The target is the glycosyl transferase family 28 C-terminal domain-containing protein from Cyanophyceae.

Target sequence: MITVTLGTIPFAFNRAIDWLERLLSAGVISESVFVQHGTTDVSILAKYSFVTTTPIVETSFLMKTIGESRLIVSHAGQGLTRGLAAQGACFILVPRLSRYNEHIDDHQLWFARGVEKLGITHCTSLDNFEQAVKCPPPSFKGQIFDEPRLAEHLMQIYPR

Starting minibinder: HSDDELMEILLGLENEARNEVLEFFATNDGITPEILEDVKMEARISVLSAIEDEYEGELTKSLYNRMKKSLDAFSKELEKLAEEYNANQ

Co-folded model of the target and the binder:
Amino acid sequence: MITVTLGTIPFAFNRAIDWLERLLSAGVISESVFVQHGTTDVSILAKYSFVTTTPIVETSFLMKTIGESRLIVSHAGQGLTRGLAAQGACFILVPRLSRYNEHIDDHQLWFARGVEKLGITHCTSLDNFEQAVKCPPPSFKGQIFDEPRLAEHLMQIYPR
Amino acid sequence: HSDDELMEILLGLENEARNEVLEFFATNDGITPEILEDVKMEARISVLSAIEDEYEGELTKSLYNRMKKSLDAFSKELEKLAEEYNANQ
Repeated sequence: MITVTLGTIPFAFNRAIDWLERLLSAGVISESVFVQHGTTDVSILAKYSFVTTTPIVETSFLMKTIGESRLIVSHAGQGLTRGLAAQGACFILVPRLSRYNEHIDDHQLWFARGVEKLGITHCTSLDNFEQAVKCPPPSFKGQIFDEPRLAEHLMQIYPR
Repeated sequence: HSDDELMEILLGLENEARNEVLEFFATNDGITPEILEDVKMEARISVLSAIEDEYEGELTKSLYNRMKKSLDAFSKELEKLAEEYNANQ
């Protein structure tokens, strides 16, 4: 099973749904898919009987579903990424971008780039997304966000 | 929480981040444009992630637009603080 989670941010993430639909229509994805989509329109997925969509779920249900999934496709929210890493999930990030009105700024992209050095994969193109779904990264386990204070984090980036 | 209460929480988080940035500046000989861009970026990640992690589901689109306005002003404040720090080196 593949789980797709877009968070509960009140901006539409149509690009992620369009990418998922393209892989479904191409037969790249032919297994059960669970989609937690918030306010994003998912009507284009209704024709796929093996795709289940839900706007929101309780955290405990989401974490259980993640544990049953071979791959998680997640928006690049820091809180959810921390939970995925703590569970040792196999996951890829798709950061929301401000130029598509997916968020108020590019902080998800900045975050995804910042954790790339730890081996966490993110996708900003359909081609990269397709390749990551076909050949998923290894599972990642860690407390990568037992983060120091902002000052300590900045000092790690720019040591004296 | 009301939108006004959430904005008060955001402003508190911005104030905490400001103090952390000033602590970082004090360990640095001079704030270059490259360092300043990373500071602004990391401070926005820190503030937005903290409020999103705790108040997921309460953050409306209108509140996000107010938060964007506040965060944009906060980024400009960090620029001024870097200029002031550099002038006193």

Every structure and binding outcome here is a computed prediction, not a measurement.

Is the binder predicted to bind worse after L71Y? Its Leu71, in helix 3, only grazes target Ile104.

Result: Yes, worse, so the starting design remains the current lead. Tyr71 finds no lasting target contact. The ring may be too bulky for this spot.

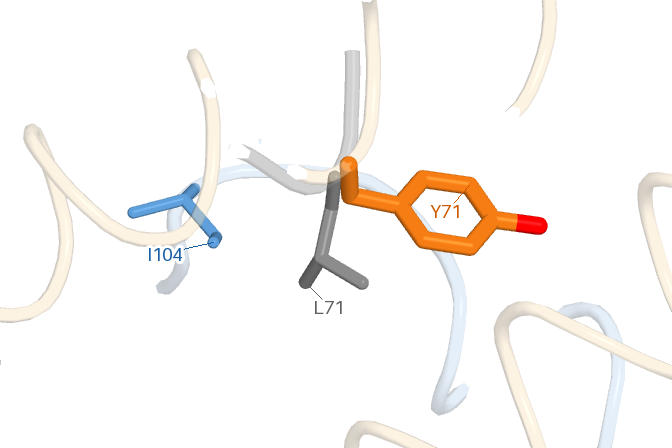
L71Y beside target Ile104, with the old side chain gray, the new one orange and target residues blue. Dashes in these pictures mark polar contacts in a single prediction; the text follows the consensus of the predictions, so the two can differ.

Is F24H good or bad for binding? Phe24, in binder helix 1, rests against target Leu154, Met155 and Tyr158.

Result: Neither, by prediction, and the swap is dropped. His24 keeps only Leu154, while binder Glu20 and Glu56 gain hydrogen bonds to the target backbone. The large hydrophobic ring appears dispensable.

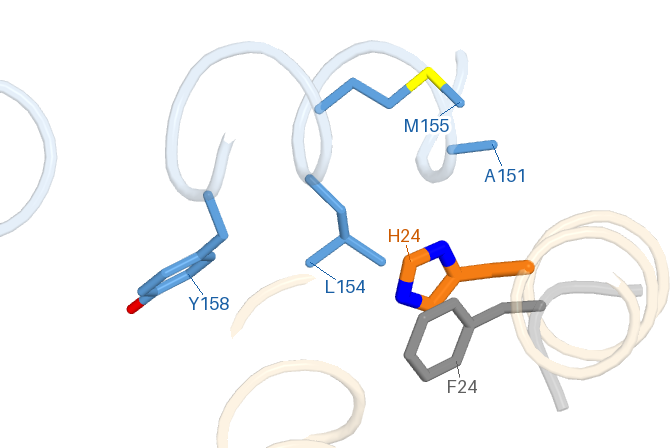
F24H with target Ala151, Leu154, Met155 and Tyr158.

Is M41K+K61L bad news for binding? Binder Met41, in helix 2, lies against target Trp110, and binder Lys61, in helix 3, against target Pro10 and Phe11.

Result: No, it is predicted to be good news, and this mutant becomes the current lead. Both new residues keep the same partners. Leucine plausibly suits the nonpolar Pro10 and Phe11 better than a charged side chain, while lysine's hydrocarbon stem can still cover Trp110. Neither swap is tested alone, so the credit cannot be divided.

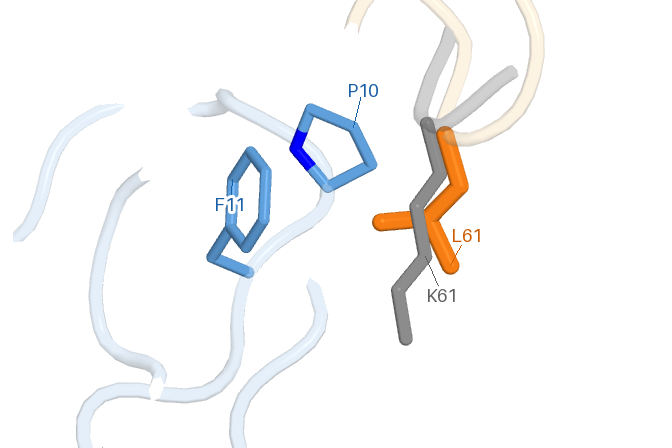
K61L with target Pro10 and Phe11.

Is L48W a neutral change for binding? Leu48, in binder helix 2, sits against target Ile104 and His107.

Result: No, it is predicted to be detrimental and is not kept. Trp48 retains both partners and adds a hydrogen bond to target Asp105, but binder Arg44 stops packing against that aspartate. The big ring probably crowds its neighbours.

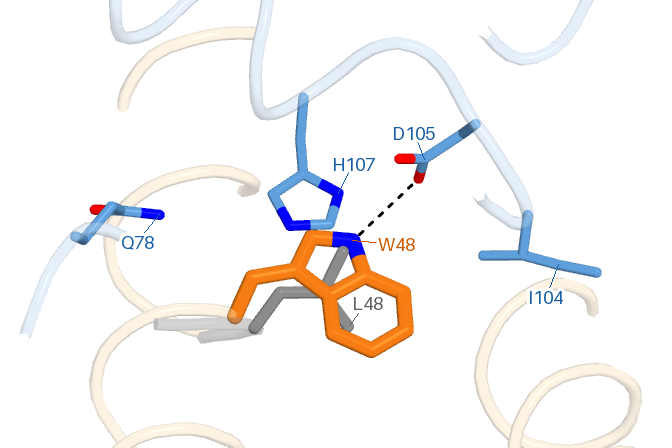
L48W with target Gln78, Ile104, Asp105 and His107.

Does K41V make a worse binder than the current lead? Binder Lys41 leans on target Trp110.

Result: Yes, predicted binding is worse, so lysine stays. Val41 still touches Trp110. A short, branched side chain may cover the ring less well, and valine is also less comfortable in a helix.

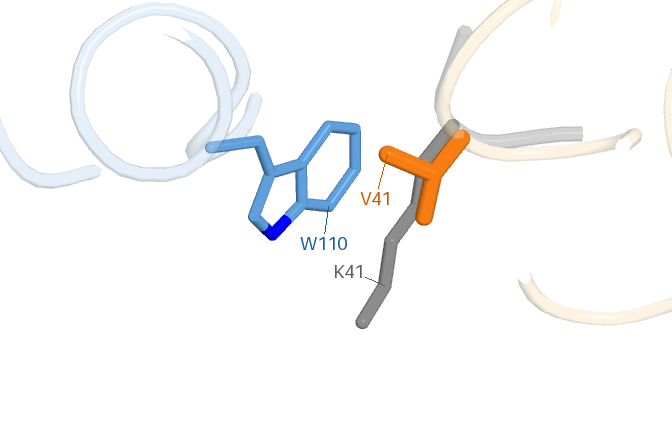
K41V with target Trp110.

Is L48G good or bad for binding? It removes the binder side chain that meets target Ile104 and His107.

Result: Bad, the prediction says, and leucine stays. Gly48 holds no contact with the target. With both tryptophan and glycine losing, the site seems to want a medium-sized hydrophobic group.

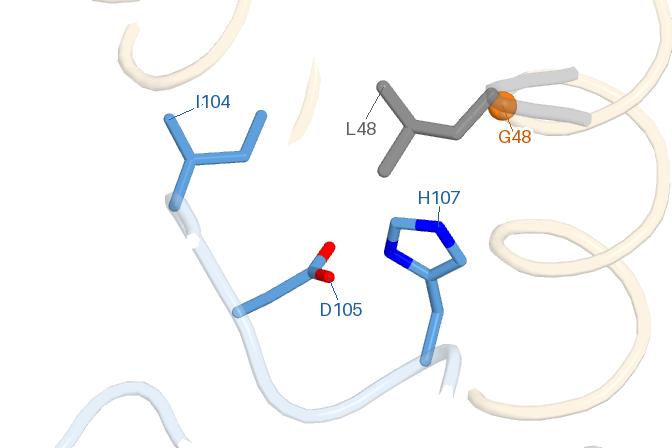
L48G with target Ile104, Asp105 and His107.

Does V39I spell trouble for binding? Val39, in binder helix 2, touches target Leu154.

Result: No, predicted binding is about the same, and the swap is set aside. Ile39 meets the same leucine, while binder Ser46 loses target Leu150. The extra carbon apparently fits without helping.

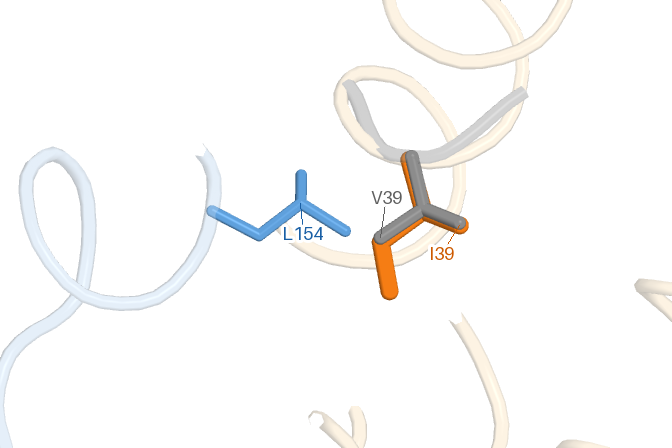
V39I with target Leu154.

Is I35Y+E52Q neutral as far as binding goes? In binder helix 2, Ile35 rests on target Tyr158, and Glu52 hydrogen-bonds to target His103 and His107.

Result: No, it is predicted to be very detrimental and is discarded. Tyr35 keeps Tyr158, but Gln52 loses both histidines and only brushes target Gln78 and Gly79. Binder Leu48 also leaves target Ile104. Losing the carboxylate, a good hydrogen-bond acceptor, is a plausible cause, though Tyr35 may contribute.

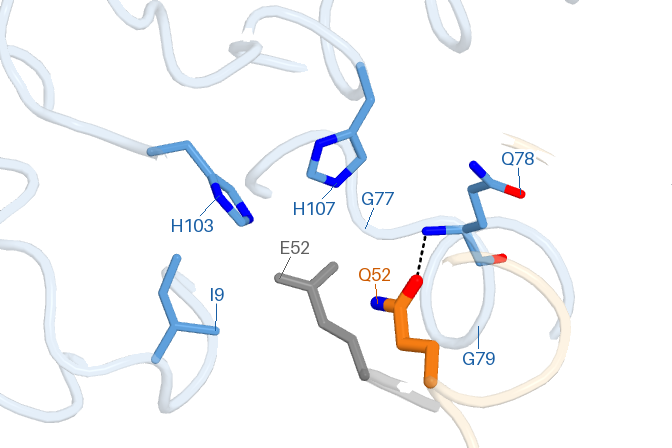
E52Q with target Ile9, Gly77, Gln78, Gly79, His103 and His107.

Is the binder worse off after F24P+D38N? Its Phe24 covers target Leu154, Met155 and Tyr158, and its Asp38, in helix 2, packs against and hydrogen-bonds to Tyr158.

Result: No, it is expected to bind about the same, and the current lead stands. Asn38 preserves both interactions. Pro24 touches only Met155, but binder Val21 now reaches Leu154, perhaps compensating. The tolerance is surprising, since proline usually disrupts helices.

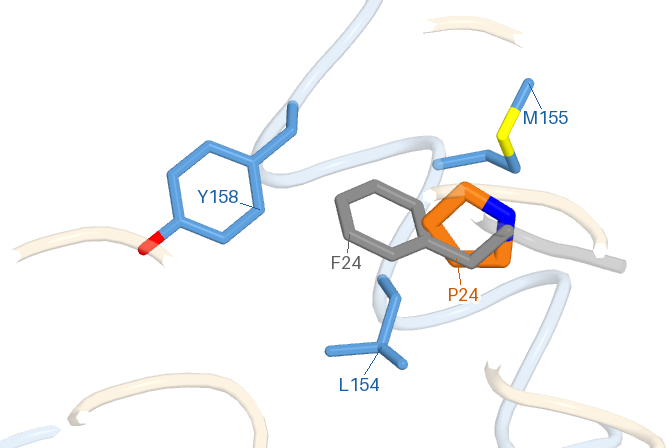
F24P with target Leu154, Met155 and Tyr158.

Is K41Q good or bad for binding? Binder Lys41 has target Trp110 as its partner.

Result: Neither in the prediction, so lysine stays. Gln41 also lies on Trp110. Since glutamine serves and valine falls short, a long, flexible side chain seems to matter more than charge.

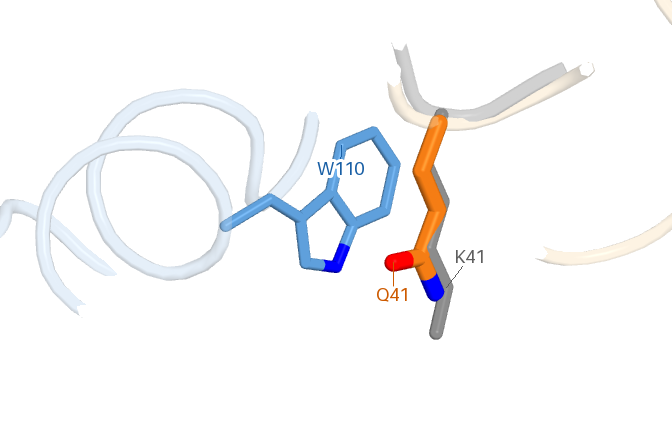
K41Q with target Trp110.

Is Y64E bad news for binding? Tyr64, in binder helix 3, spans target Ile9, Pro10, Phe11, His103 and Ile104.

Result: Yes, it is predicted to be very bad news and is dropped. Glu64 reaches only Phe11, and binder Glu56 loses its hydrogen bonds to target Thr8. A smaller, charged side chain probably cannot replace a ring that bridges two target loops across a largely nonpolar surface.

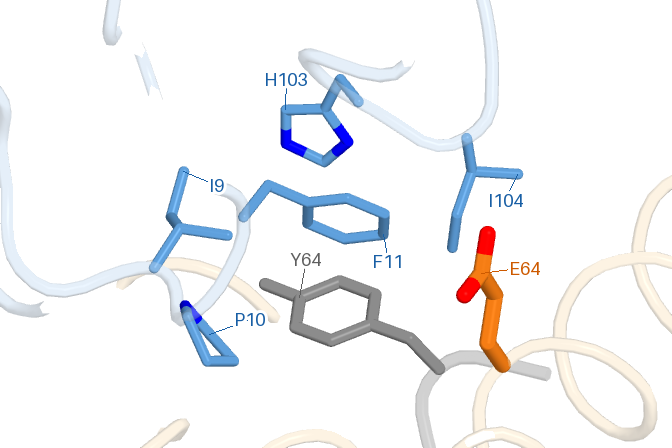
Y64E with target Ile9, Pro10, Phe11, His103 and Ile104.

Is L71W a neutral change? Binder Leu71 makes just a glancing contact with target Ile104.

Result: No, predicted binding falls sharply, and leucine stays. Trp71 settles on no target residue. Contacts explain little here, but the larger ring doing more harm than tyrosine suggests crowding within the binder.

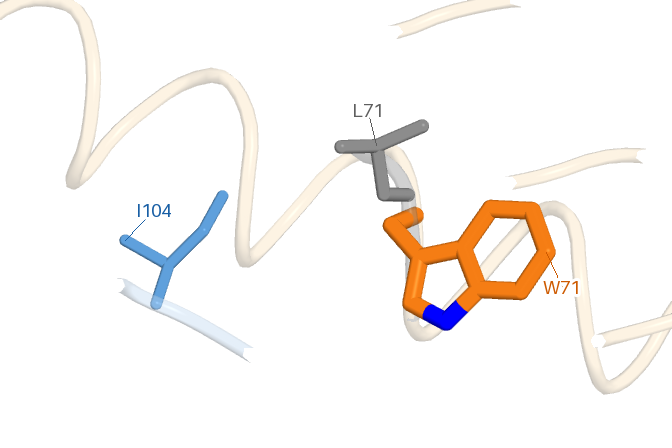
L71W with target Ile104.

Does E20Q leave the binder weaker than the current lead? Glu20, in binder helix 1, lies along target Arg149, Leu150 and Ala151, with a salt bridge to Arg149 and a hydrogen bond to the Ala151 backbone.

Result: No, modelled binding is about the same, and the swap is not adopted. Gln20 gives up the salt bridge but hydrogen-bonds to the backbones of both Leu150 and Ala151, apparently an even trade.

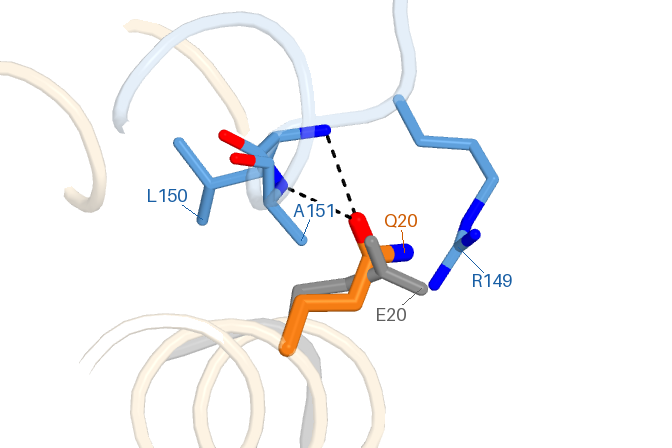
E20Q with target Arg149, Leu150 and Ala151.

Is L48Y+E52L good or bad for binding? Binder Leu48 touches target Ile104 and His107, and binder Glu52 hydrogen-bonds to target His103 and His107.

Result: Very bad, by prediction, so neither swap is kept. Tyr48, like tryptophan, bonds to target Asp105 while binder Arg44 loses its packing there. Leu52 cannot hydrogen-bond through its side chain and scarcely reaches His107. Crowding and the lost bonds could both be responsible.

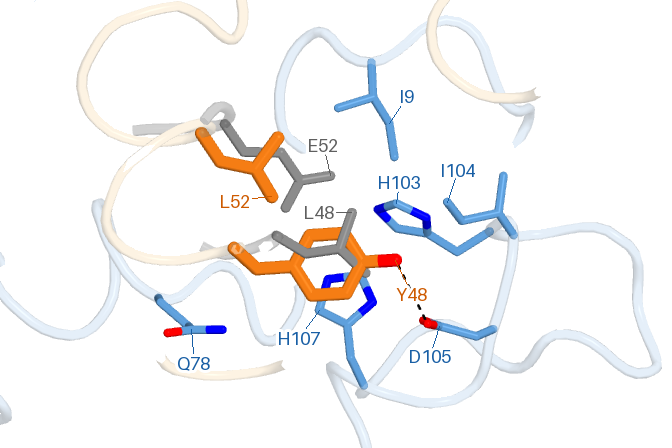
L48Y+E52L with target Ile9, Gln78, His103, Ile104, Asp105 and His107.

Is K80D bad news for binding? Lys80, in binder helix 3, has no regular contact with the target.

Result: No, it is predicted to be neither good nor bad, and is left out. Asp80 makes no contact either, so the charge reversal is probably too remote to matter.

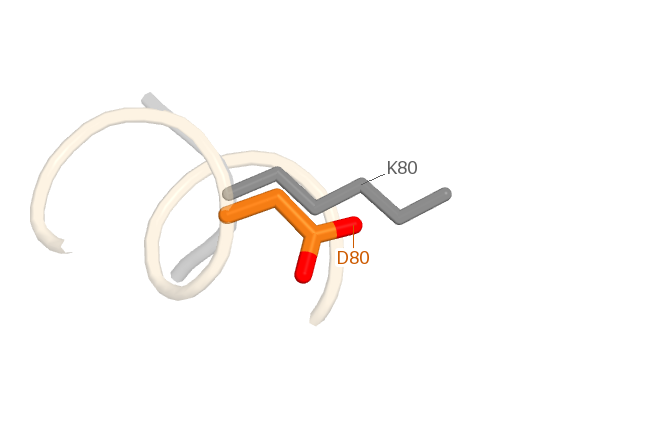
K80D, with no target residue near enough to draw.

Is S49G neutral for binding? Ser49, in binder helix 2, presses against target Gln78.

Result: No, it is predicted to be beneficial, and this mutant becomes the current lead. Gly49 hardly touches Gln78, but the backbone of binder Ile45 now hydrogen-bonds to it. Removing the side chain may let Gln78 nestle closer to the helix. The bond alone is not enough, as it also appears with L48W.

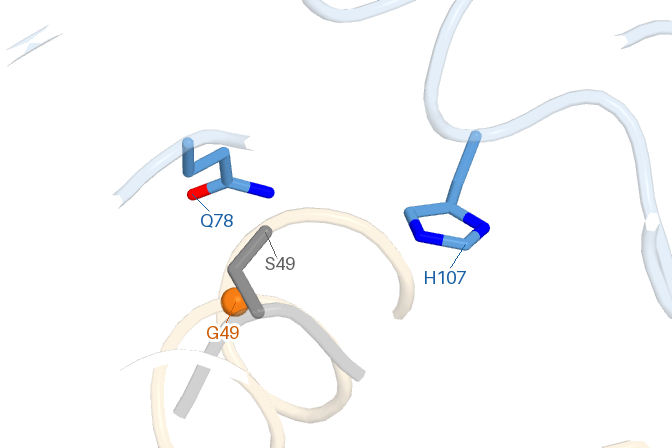
S49G with target Gln78 and His107.

Does E23Q+R44E make a worse binder than the current lead? Glu23, in binder helix 1, forms a salt bridge with target Arg149 and touches Ala151. Arg44, in binder helix 2, forms one with target Asp105 and packs against it and Trp110.

Result: Yes, predicted binding is worse, and both swaps are dropped. The packing survives, but both salt bridges vanish, and Glu44 puts a negative charge beside Asp105. Repulsion is a likely cost, though the swaps' effects cannot be separated.

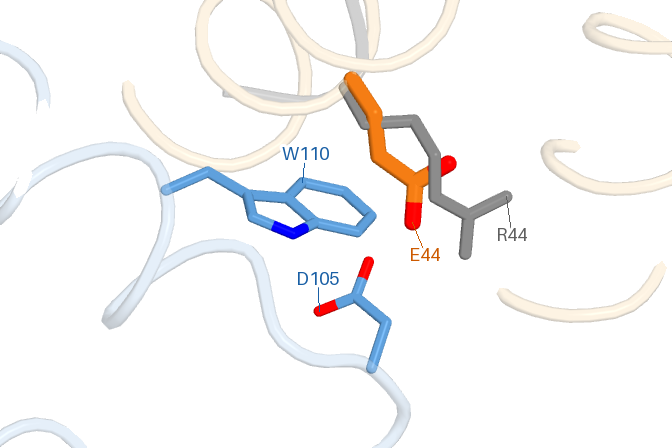
R44E with target Asp105 and Trp110.

Is T27E+R44Y good or bad for binding? Thr27, in binder helix 1, touches target Met155 and Arg160, bonding to the latter through the backbone. Binder Arg44 pairs with target Asp105 and rests on Trp110.

Result: Very bad in the prediction, so the current lead stands. Glu27 trades the backbone bond for a salt bridge to Arg160. Tyr44 hydrogen-bonds to Asp105 and adds target His107, but binder Leu48 loses target Ile104. Both mutants lacking Arg44 fare poorly, which suggests its charge matters, although each carries a second swap.

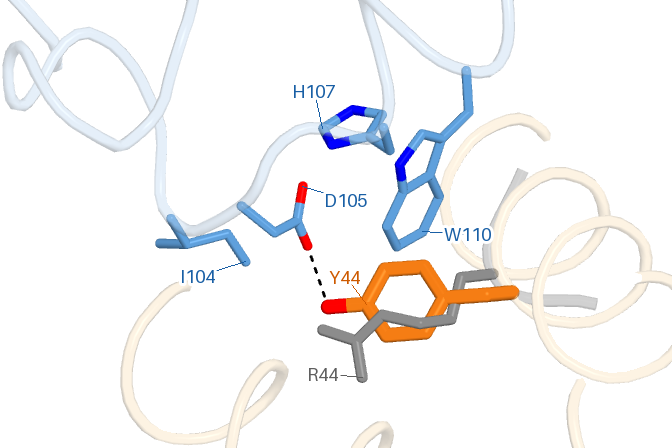
R44Y with target Ile104, Asp105, His107 and Trp110.

The best design overall carries M41K+S49G+K61L. It is predicted to bind far better than the start, and its modelled interface is confident.

Final sequence: HSDDELMEILLGLENEARNEVLEFFATNDGITPEILEDVKKEARISVLGAIEDEYEGELTLSLYNRMKKSLDAFSKELEKLAEEYNANQ

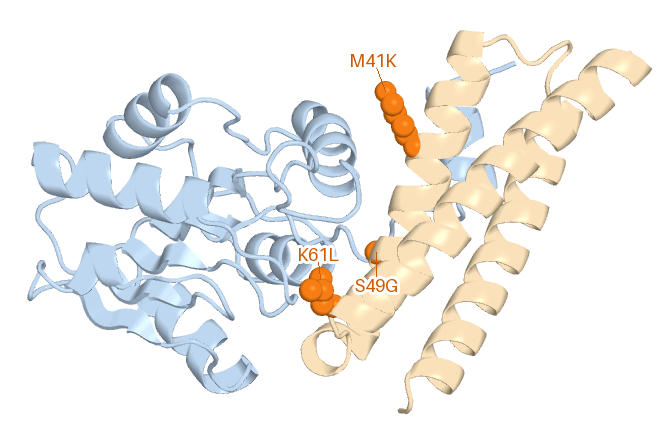
The final complex, with the target pale blue, the binder pale orange and the side chains changed from the start as orange spheres.

What does this target want from a binder? The predictions favor nonpolar cover for its loops: Tyr64 across target Ile9, Pro10, Phe11, His103 and Ile104, and medium-sized Leu48 against target Ile104 and His107. They favor glycine at binder position 49, beside target Gln78, and a long, flexible side chain at 41, over target Trp110. Leu61 on target Pro10 and Phe11 is favored together with Lys41.

Among charged binder residues, the predictions support keeping Arg44 opposite target Asp105 and Glu52 by target His103 and His107, though that evidence comes only from paired swaps. Binder positions 20, 24, 38 and 39, facing the target's C-terminal stretch, tolerate the swaps tried, as does the remote position 80. The changes to avoid are aromatic rings at 48 or 71, glycine at 48, valine at 41 and glutamate at 64.